The site on this anti-sigma factor antagonist posed a mixed chemical problem: arginines, whose charged tips need polar partners, lay beside a helical surface rich in hydrophobic side chains. The binder, a 126-residue nanobody, had to accommodate both.

Target sequence: MPVSLRKQGSVAILELNGKLSLGNSLEEFRAKWSDAVATGARDLVINLTRVPMVDSSGIGSLIRCHSAVTAAGGKVRLVGVGEMVRQSLKVTRLERVFEFYGDEASALASLGASA

Starting nanobody: QVQLVESGGGLVQAGGSLRLSCAVSGRTSDIDLLGWFRQAPGKEREFVATILAILDLPLYADSVKGRFTISRDTAKNMVFLQMNSLKIEDTALYYCAVDTKDSTGNVYRPENYNYWGQGTQVTVSS

Structure prediction before any mutation:
Amino acid sequence: MPVSLRKQGSVAILELNGKLSLGNSLEEFRAKWSDAVATGARDLVINLTRVPMVDSSGIGSLIRCHSAVTAAGGKVRLVGVGEMVRQSLKVTRLERVFEFYGDEASALASLGASA
Amino acid sequence: QVQLVESGGGLVQAGGSLRLSCAVSGRTSDIDLLGWFRQAPGKEREFVATILAILDLPLYADSVKGRFTISRDTAKNMVFLQMNSLKIEDTALYYCAVDTKDSTGNVYRPENYNYWGQGTQVTVSS
Repeated sequence: MPVSLRKQGSVAILELNGKLSLGNSLEEFRAKWSDAVATGARDLVINLTRVPMVDSSGIGSLIRCHSAVTAAGGKVRLVGVGEMVRQSLKVTRLERVFEFYGDEASALASLGASA
Repeated sequence: QVQLVESGGGLVQAGGSLRLSCAVSGRTSDIDLLGWFRQAPGKEREFVATILAILDLPLYADSVKGRFTISRDTAKNMVFLQMNSLKIEDTALYYCAVDTKDSTGNVYRPENYNYWGQGTQVTVSS
């Protein structure tokens, strides 16, 4: 699963392409958000527009990411969550924990970041 | 119906500790969030901490991370807030709050919780 990392000031934008599920996708995701935090990002925008599904391991990975970023004082925003992924978050009630945005611009605005 | 009764508030010096308790009764099987909010004079009700019940996942406001710990005793239907390293800014009326699984609003806003206690006062002095 390709994961691209972009930066806008202190915000890192991770764009995932493919399933977030048991296998190499979890390590690629963890590696990228770990790298973003290690190189100075405080807040994280996770773009899920191209993520068609997330399994229980992928849910665990999102929780670990949220916990790590918020423990460091940052915020997490989810972008472009499709219906199947939204349903996966709904059944675990994580819909109530994450903040959802339709695009990266609105997520960045919620963090006080300039495009 | 859910009923909530807070206890454990009081007067404490800055740097001190308090433990708040919330006894939860009634229909507890549908509870999704068990948390704490606070309200200082002249301010709006503020998120402090909550537990997402299905995952036993604690979540904290930035202002209390590292100092406060939320926990629960499911067998006794109790929710606790351990408050350490208290600051004058922590002075407030502290409310226990719960919300049910048929709600979908986010965990951080008070309007998304449907049952509230009457509050317990915490006063931090210098």

All structures and changes in binding described here were computed, and none was measured. Residues are numbered sequentially along each chain, not by an antibody scheme.

At the start, the nanobody's CDR1 and CDR3 loops gathered around target Arg93 and Arg96, with binder Asp32 and Asp99 supplying salt bridges. CDR2 laid aliphatic side chains against target Ile63, Arg93, Leu94 and Val97, while the framework reached target Thr70 and Lys75. Each mutant was built on the best design so far, called the baseline, and compared with it.

The first mutant carried Thr104Ile in CDR3, where the threonine only grazed target Glu95 and Arg96. For predicted binding, the edit was detrimental. The mutant could not be placed reliably on the target, and the threonine's faint contacts did not explain the loss.

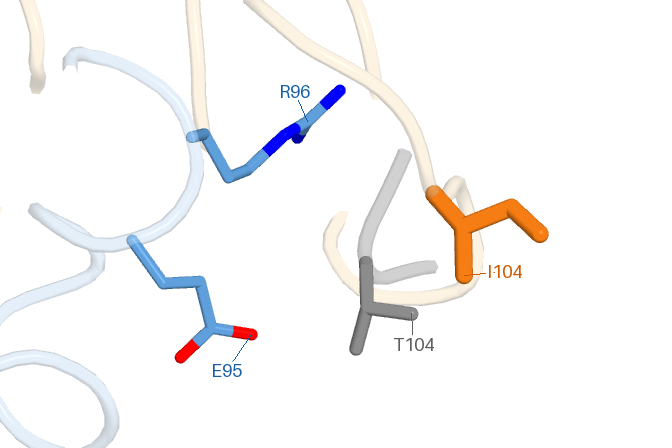
Thr104Ile beside target Glu95 and Arg96, with the old side chain in gray, the new one in orange and target residues in blue. The close-ups each come from a single predicted structure, whose polar contacts are dashed; the discussion ignores those that don't recur across predictions.

Leu57Tyr changed a CDR2 leucine that rested against target Ile63. Modelled engagement improved, and the mutant became the baseline. The tyrosine kept the Ile63 contact, extended over target His66 and Ser67, and hydrogen-bonded to His66 and the backbone of Ser67. A broad ring with a polar tip probably suited this stretch of helix, where hydrophobic surface gives way to polar groups.

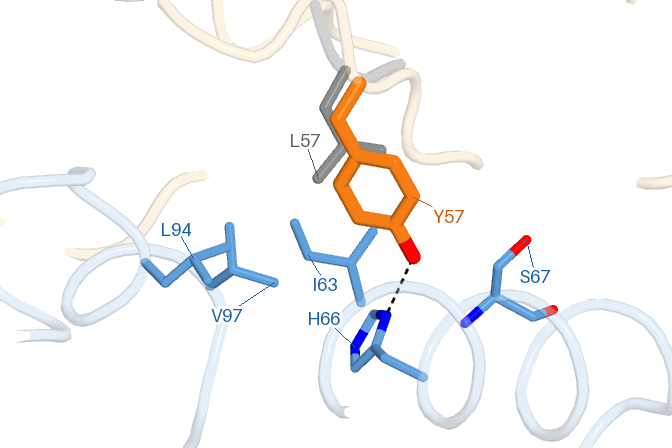
Leu57Tyr with target Ile63, His66, Ser67, Leu94 and Val97.

Ser103Gln lengthened a CDR3 residue whose backbone hydrogen-bonded to target Arg93 and Arg96. With it in place, the binder was predicted to underperform the baseline. The same backbone bonds persisted and the glutamine added no contact, so the interface offered no clear cause.

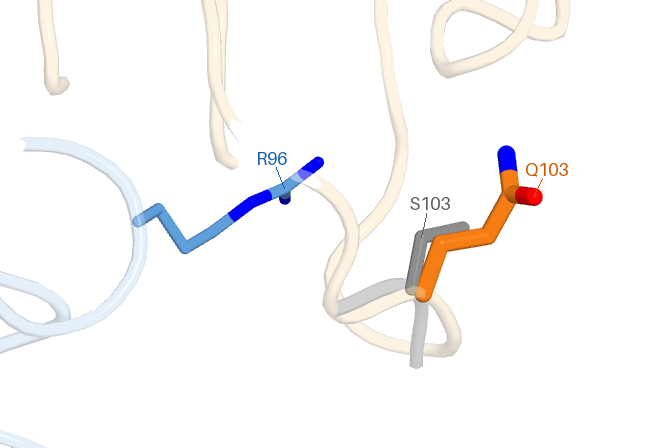
Ser103Gln beside target Arg96.

Asp32Glu added a methylene to the CDR1 aspartate that lay against target Arg93 and formed salt bridges with Arg93 and Arg96. The binder with this edit fell far below the baseline in predicted binding. No dependable pose emerged to show why, but a negative charge alone was evidently not enough at this position.

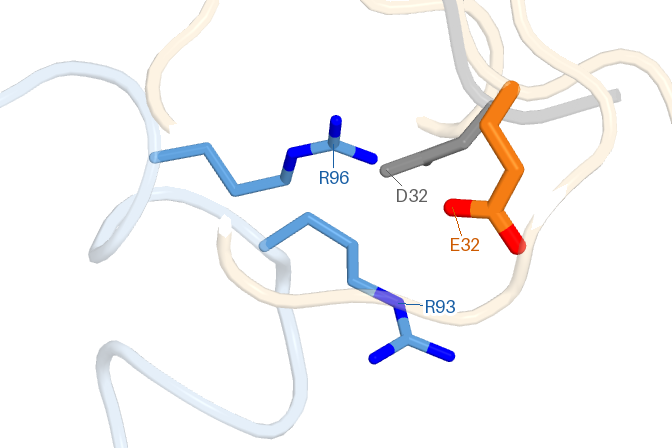
Asp32Glu with target Arg93 and Arg96.

Tyr57Leu and Lys101Tyr came together. The tyrosine had covered target Ile63, His66 and Ser67, and the CDR3 lysine had bonded through its backbone to target Arg93. For predicted binding, the pair was strongly detrimental. Leu57 only brushed target Ile63, Ser67 and Leu94, while Tyr101 leaned on Arg93. Undoing the earlier gain at position 57 probably contributed, although the share due to Lys101Tyr was not isolated.

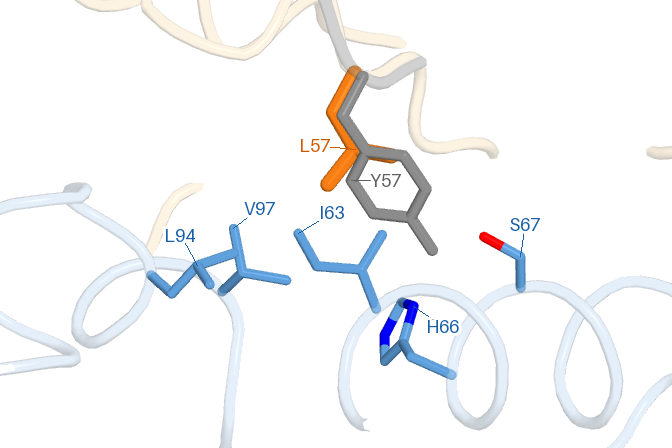
Tyr57Leu with target Ile63, His66, Ser67, Leu94 and Val97.

Asn106Lys replaced a CDR3 asparagine that made only glancing contact with target Arg96. Computed engagement improved, and the edit joined Tyr57 in the baseline. The lysine lay along Arg96 and hydrogen-bonded to the backbone of target Glu95 and Phe98, suggesting that its length brought a donor within reach of those carbonyls. Nearby, binder Asp102 gained a salt bridge with target Arg93 and binder Lys101 lost its backbone bond to that residue, so a loop adjustment may also have mattered.

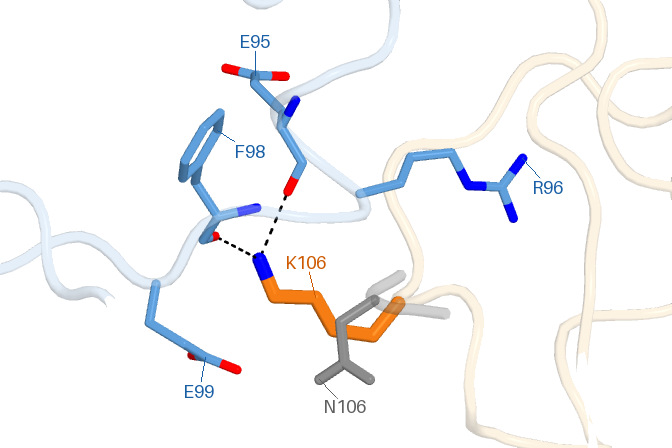
Asn106Lys with target Glu95, Arg96, Phe98 and Glu99.

Tyr57Glu and Lys106Glu put acids in place of the ring on target Ile63, His66 and Ser67 and the amine bonded to the backbone of target Glu95 and Phe98. With both in place, the binder was predicted to trail the baseline by a wide margin. Its position on the target was uncertain. A carboxylate can neither supply an aromatic face nor donate to a carbonyl, so either edit could have been costly.

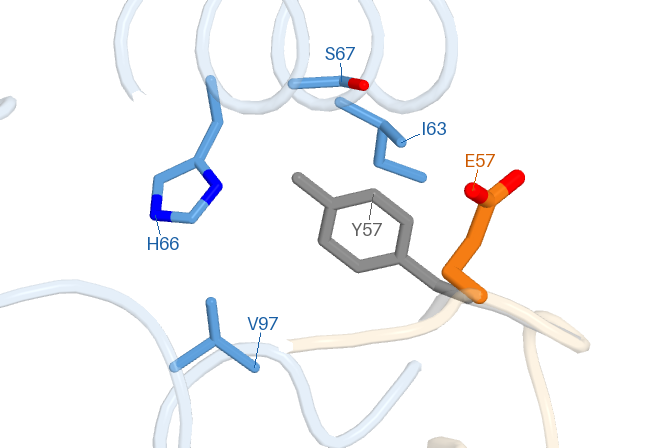
Tyr57Glu, laid onto the earlier design's pose, with target Ile63, His66, Ser67 and Val97.

Leu55Val shortened a CDR2 side chain that touched target Ile63, Thr92 and Leu94. The binder with this edit roughly matched the baseline in predicted binding, and the baseline stayed as it was. Valine kept the contacts with Ile63 and Thr92 while binder Leu52 took over Leu94, which may explain why the smaller residue was tolerated.

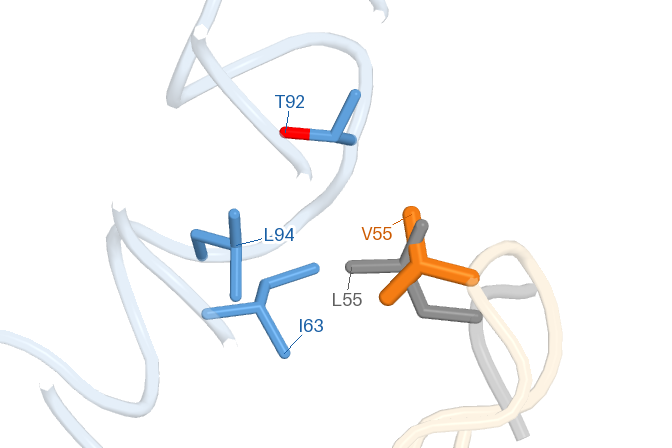
Leu55Val with target Ile63, Thr92 and Leu94.

Ser103Asp and Gly105Leu both altered CDR3. The serine had hydrogen-bonded to target Arg96 and, through its backbone, to Arg93, and the glycine's backbone had bonded to Arg96. For computed binding, the combination was severely detrimental. No reliable complex was obtained. Leucine may have crowded the loop or disfavored a conformation open to glycine, but its effect could not be separated from that of the added charge.

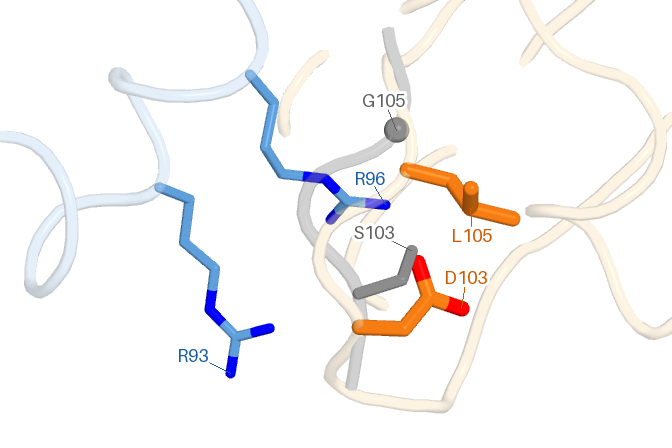
Gly105Leu and Ser103Asp with target Arg93 and Arg96.

Tyr57Phe and Ser103Gly each removed a hydroxyl, from residues that had hydrogen-bonded to target His66 and Ser67 and to target Arg93 and Arg96, respectively. Predicted engagement was reduced relative to the baseline. Phe57 touched target Ile63, His66 and Leu94 without the tyrosine's hydrogen bonds, while the Gly103 backbone bonded to both arginines. Binder Thr104 and Asn112 gained backbone bonds to Arg96, but binder Asp102 lost its salt bridge with Arg93. The polar losses in either loop could have been responsible.

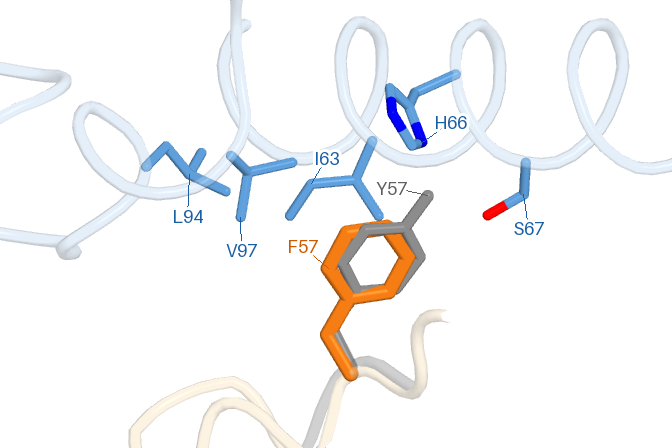
Tyr57Phe with target Ile63, His66, Ser67, Leu94 and Val97.

Asp32Gln substituted a neutral amide for the carboxylate that bridged target Arg93 and Arg96. With this edit, the binder was expected to underperform the baseline. Glutamine still reached both arginines, but through hydrogen bonds, which probably did not make up for the salt bridges. The loss was milder than with glutamate, again suggesting that more than charge mattered here.

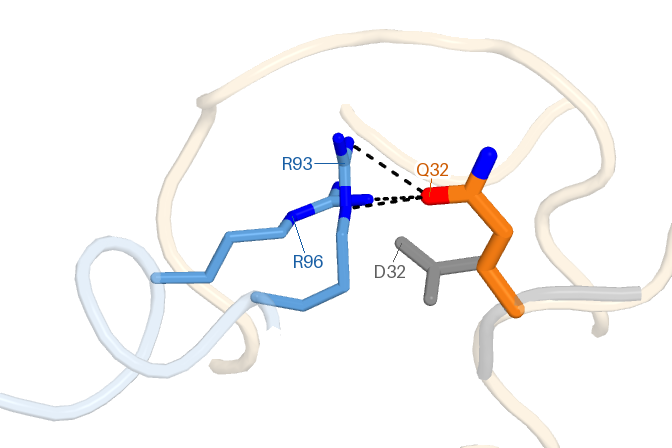
Asp32Gln with target Arg93 and Arg96.

Leu55Val and Ser103Gln were then combined, changing the leucine on target Ile63, Thr92 and Leu94 and the serine bonded to target Arg93 and Arg96. This binder was predicted to outbind the baseline, and both edits were carried forward. Val55 again kept Ile63 and Thr92 as binder Leu52 covered Leu94, and Gln103 now lay against Arg96 in place of the serine's hydrogen bonds. Neither edit had helped alone, though Ser103Gln had been tried before Lys106 was present. The glutamine's value may therefore have depended on that lysine, on Val55 or on both.

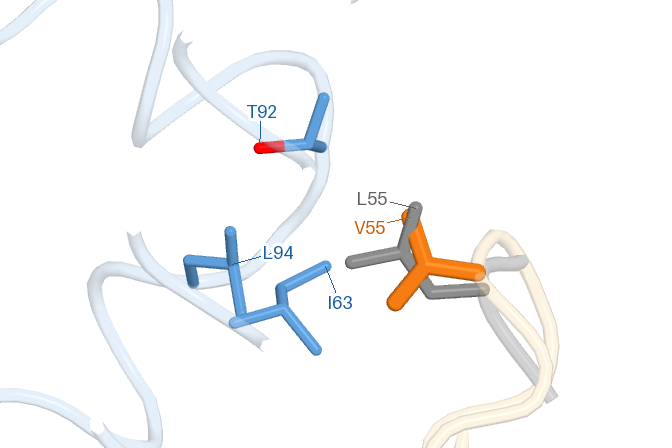
Leu55Val beside target Ile63, Thr92 and Leu94.

Leu33Gln in CDR1 and Val107Glu in CDR3 replaced hydrophobic side chains that pressed against target Arg96, with which the valine also shared a backbone-to-backbone hydrogen bond. For predicted binding, these edits were highly detrimental. The mutant had no well-defined pose. An arginine has a hydrocarbon stem as well as a charged tip, and polar replacements plausibly covered it less well, although neither edit was tested alone.

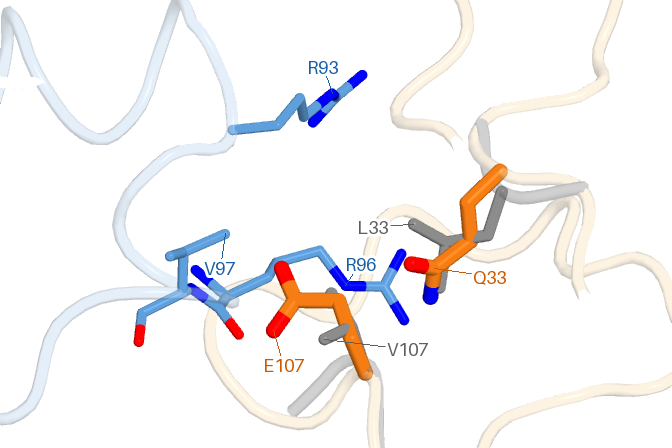
Val107Glu and Leu33Gln, laid onto the earlier design's pose, with target Arg93, Arg96 and Val97.

Asp32Asn neutralized the salt-bridge partner of target Arg93 and Arg96, while Thr104Gln enlarged a residue that skimmed target Glu95 and Arg96. Modelled engagement dropped far below the baseline. No trustworthy contacts could be assigned. Losing the aspartate was a likely cause, but a single edit at position 104 had also hurt, so both changes remained suspect.

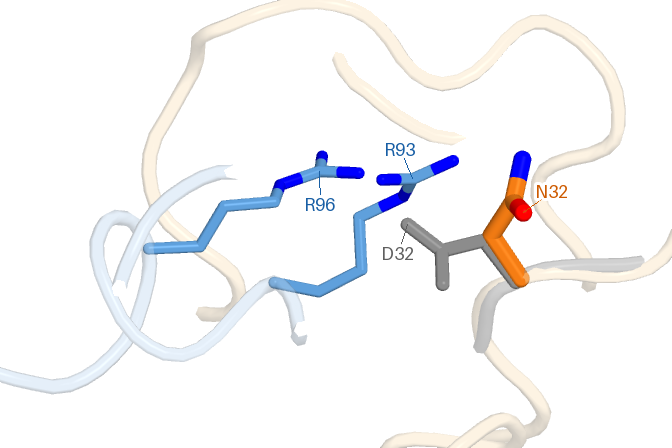
Asp32Asn with target Arg93 and Arg96.

Gly105Ser added a small side chain where the CDR3 backbone hydrogen-bonded to target Arg96. With serine in place, the binder was predicted to underperform the baseline severely. It found no consistent seat on the target. Together with the earlier mutant containing Gly105Leu, this suggested that the loop needed either glycine's backbone freedom or its lack of bulk.

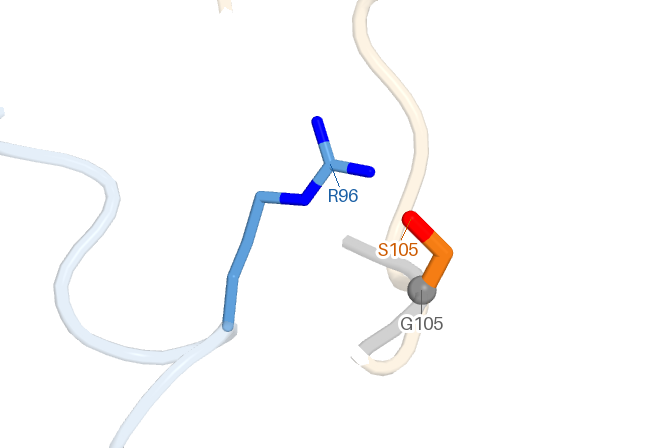
Gly105Ser, laid onto the earlier design's pose, beside target Arg96.

Leu33Glu and Leu59Met changed the CDR1 leucine on target Arg96 and the CDR2 leucine on target Val97. The binder with both fell far short of the baseline in computed binding. Its pose was unresolved. Exchanging leucine for an acid was the more drastic change and may have cost nonpolar contact with the arginine, but methionine could not be cleared.

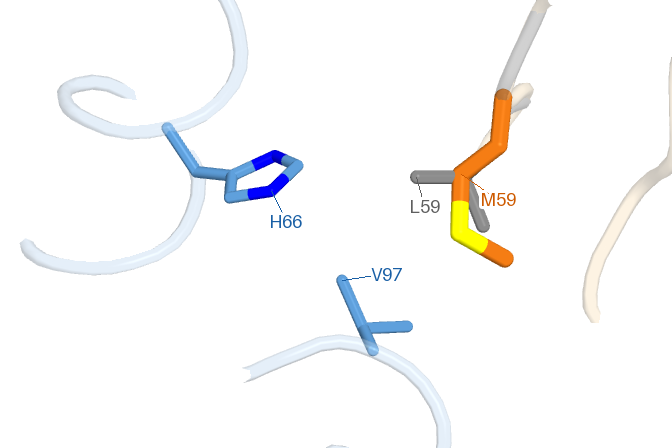
Leu59Met, laid onto the earlier design's pose, with target His66 and Val97.

Leu33Ala trimmed the leucine resting on target Arg96 to a methyl side chain. For predicted binding, the edit was strongly detrimental. Alanine made no persistent contact with the target, and a new hydrogen bond from binder Tyr108 to target Glu99 did not compensate. Since no polar group had been added, the leucine's hydrophobic bulk itself appeared to matter, consistent with the mutants carrying glutamine or glutamate there.

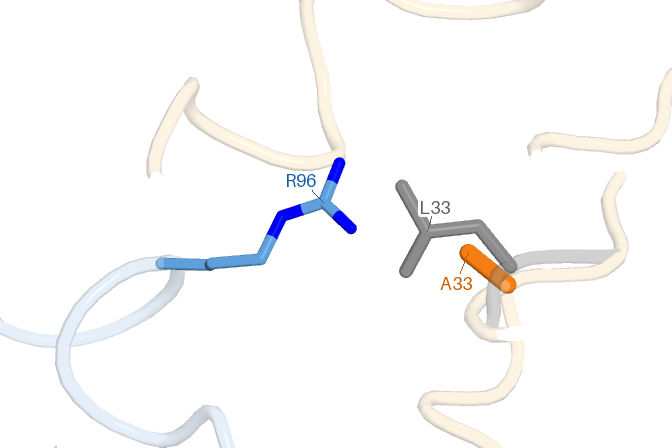
Leu33Ala beside target Arg96.

Tyr57Phe and Thr104Glu removed the hydroxyl from the ring bonded to target His66 and Ser67 and placed an acid where threonine had lightly touched target Glu95 and Arg96. Predicted engagement was greatly reduced relative to the baseline. The complex was too uncertain to interpret. Lost hydrogen bonds at position 57 and a disturbed loop at position 104 were both plausible causes.

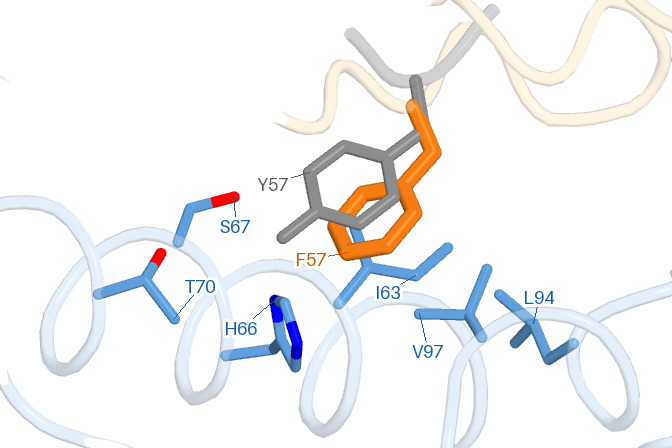
Tyr57Phe with target Ile63, His66, Ser67, Thr70, Leu94 and Val97.

The best design overall carried Leu55Val, Leu57Tyr, Ser103Gln and Asn106Lys. It was predicted to bind far better than the starting nanobody, and its interface was modelled with confidence.

Final nanobody: QVQLVESGGGLVQAGGSLRLSCAVSGRTSDIDLLGWFRQAPGKEREFVATILAIVDYPLYADSVKGRFTISRDTAKNMVFLQMNSLKIEDTALYYCAVDTKDQTGKVYRPENYNYWGQGTQVTVSS

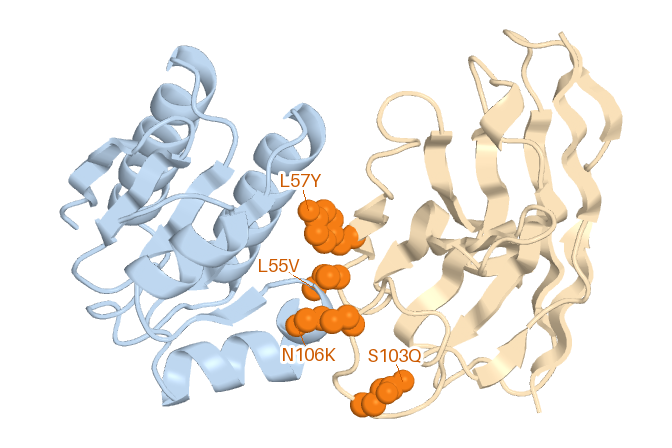
The whole final complex, with the target in pale blue, the binder in pale orange and side chains that differ from the start as orange spheres.

The predictions favored a binder that surrounded target Arg93 and Arg96 with acids, hydrophobic side chains and backbone hydrogen bonds. Binder Asp32 bridged both arginines and was preferred to glutamate and glutamine, while the unedited Asp99 and Asp102 paired with Arg96 and Arg93, respectively. Binder Leu33 and Val107 gave Arg96 nonpolar cover, with the clearest evidence for a bulky hydrophobe at position 33. CDR3 fared best with threonine at 104, glycine at 105 and a long donor, lysine, at 106 to reach the backbone of target Glu95 and Phe98.

On the helical surface, the predictions favored tyrosine at binder position 57, spanning target Ile63, His66 and Ser67, alongside aliphatic residues at 52, 54, 55 and 59. Binder Val55 and Gln103 helped only as a pair, in a design that already had Lys106, and are best kept together. The predictions argued against replacing Asp32, shrinking Leu33 or giving Gly105 a side chain and, less directly, against polar residues at 33 and 107 or removing the Tyr57 hydroxyl. They also gave no support to adding acids simply because the site held arginines: every mutant that introduced one fared far worse, although each new charge came with a second edit.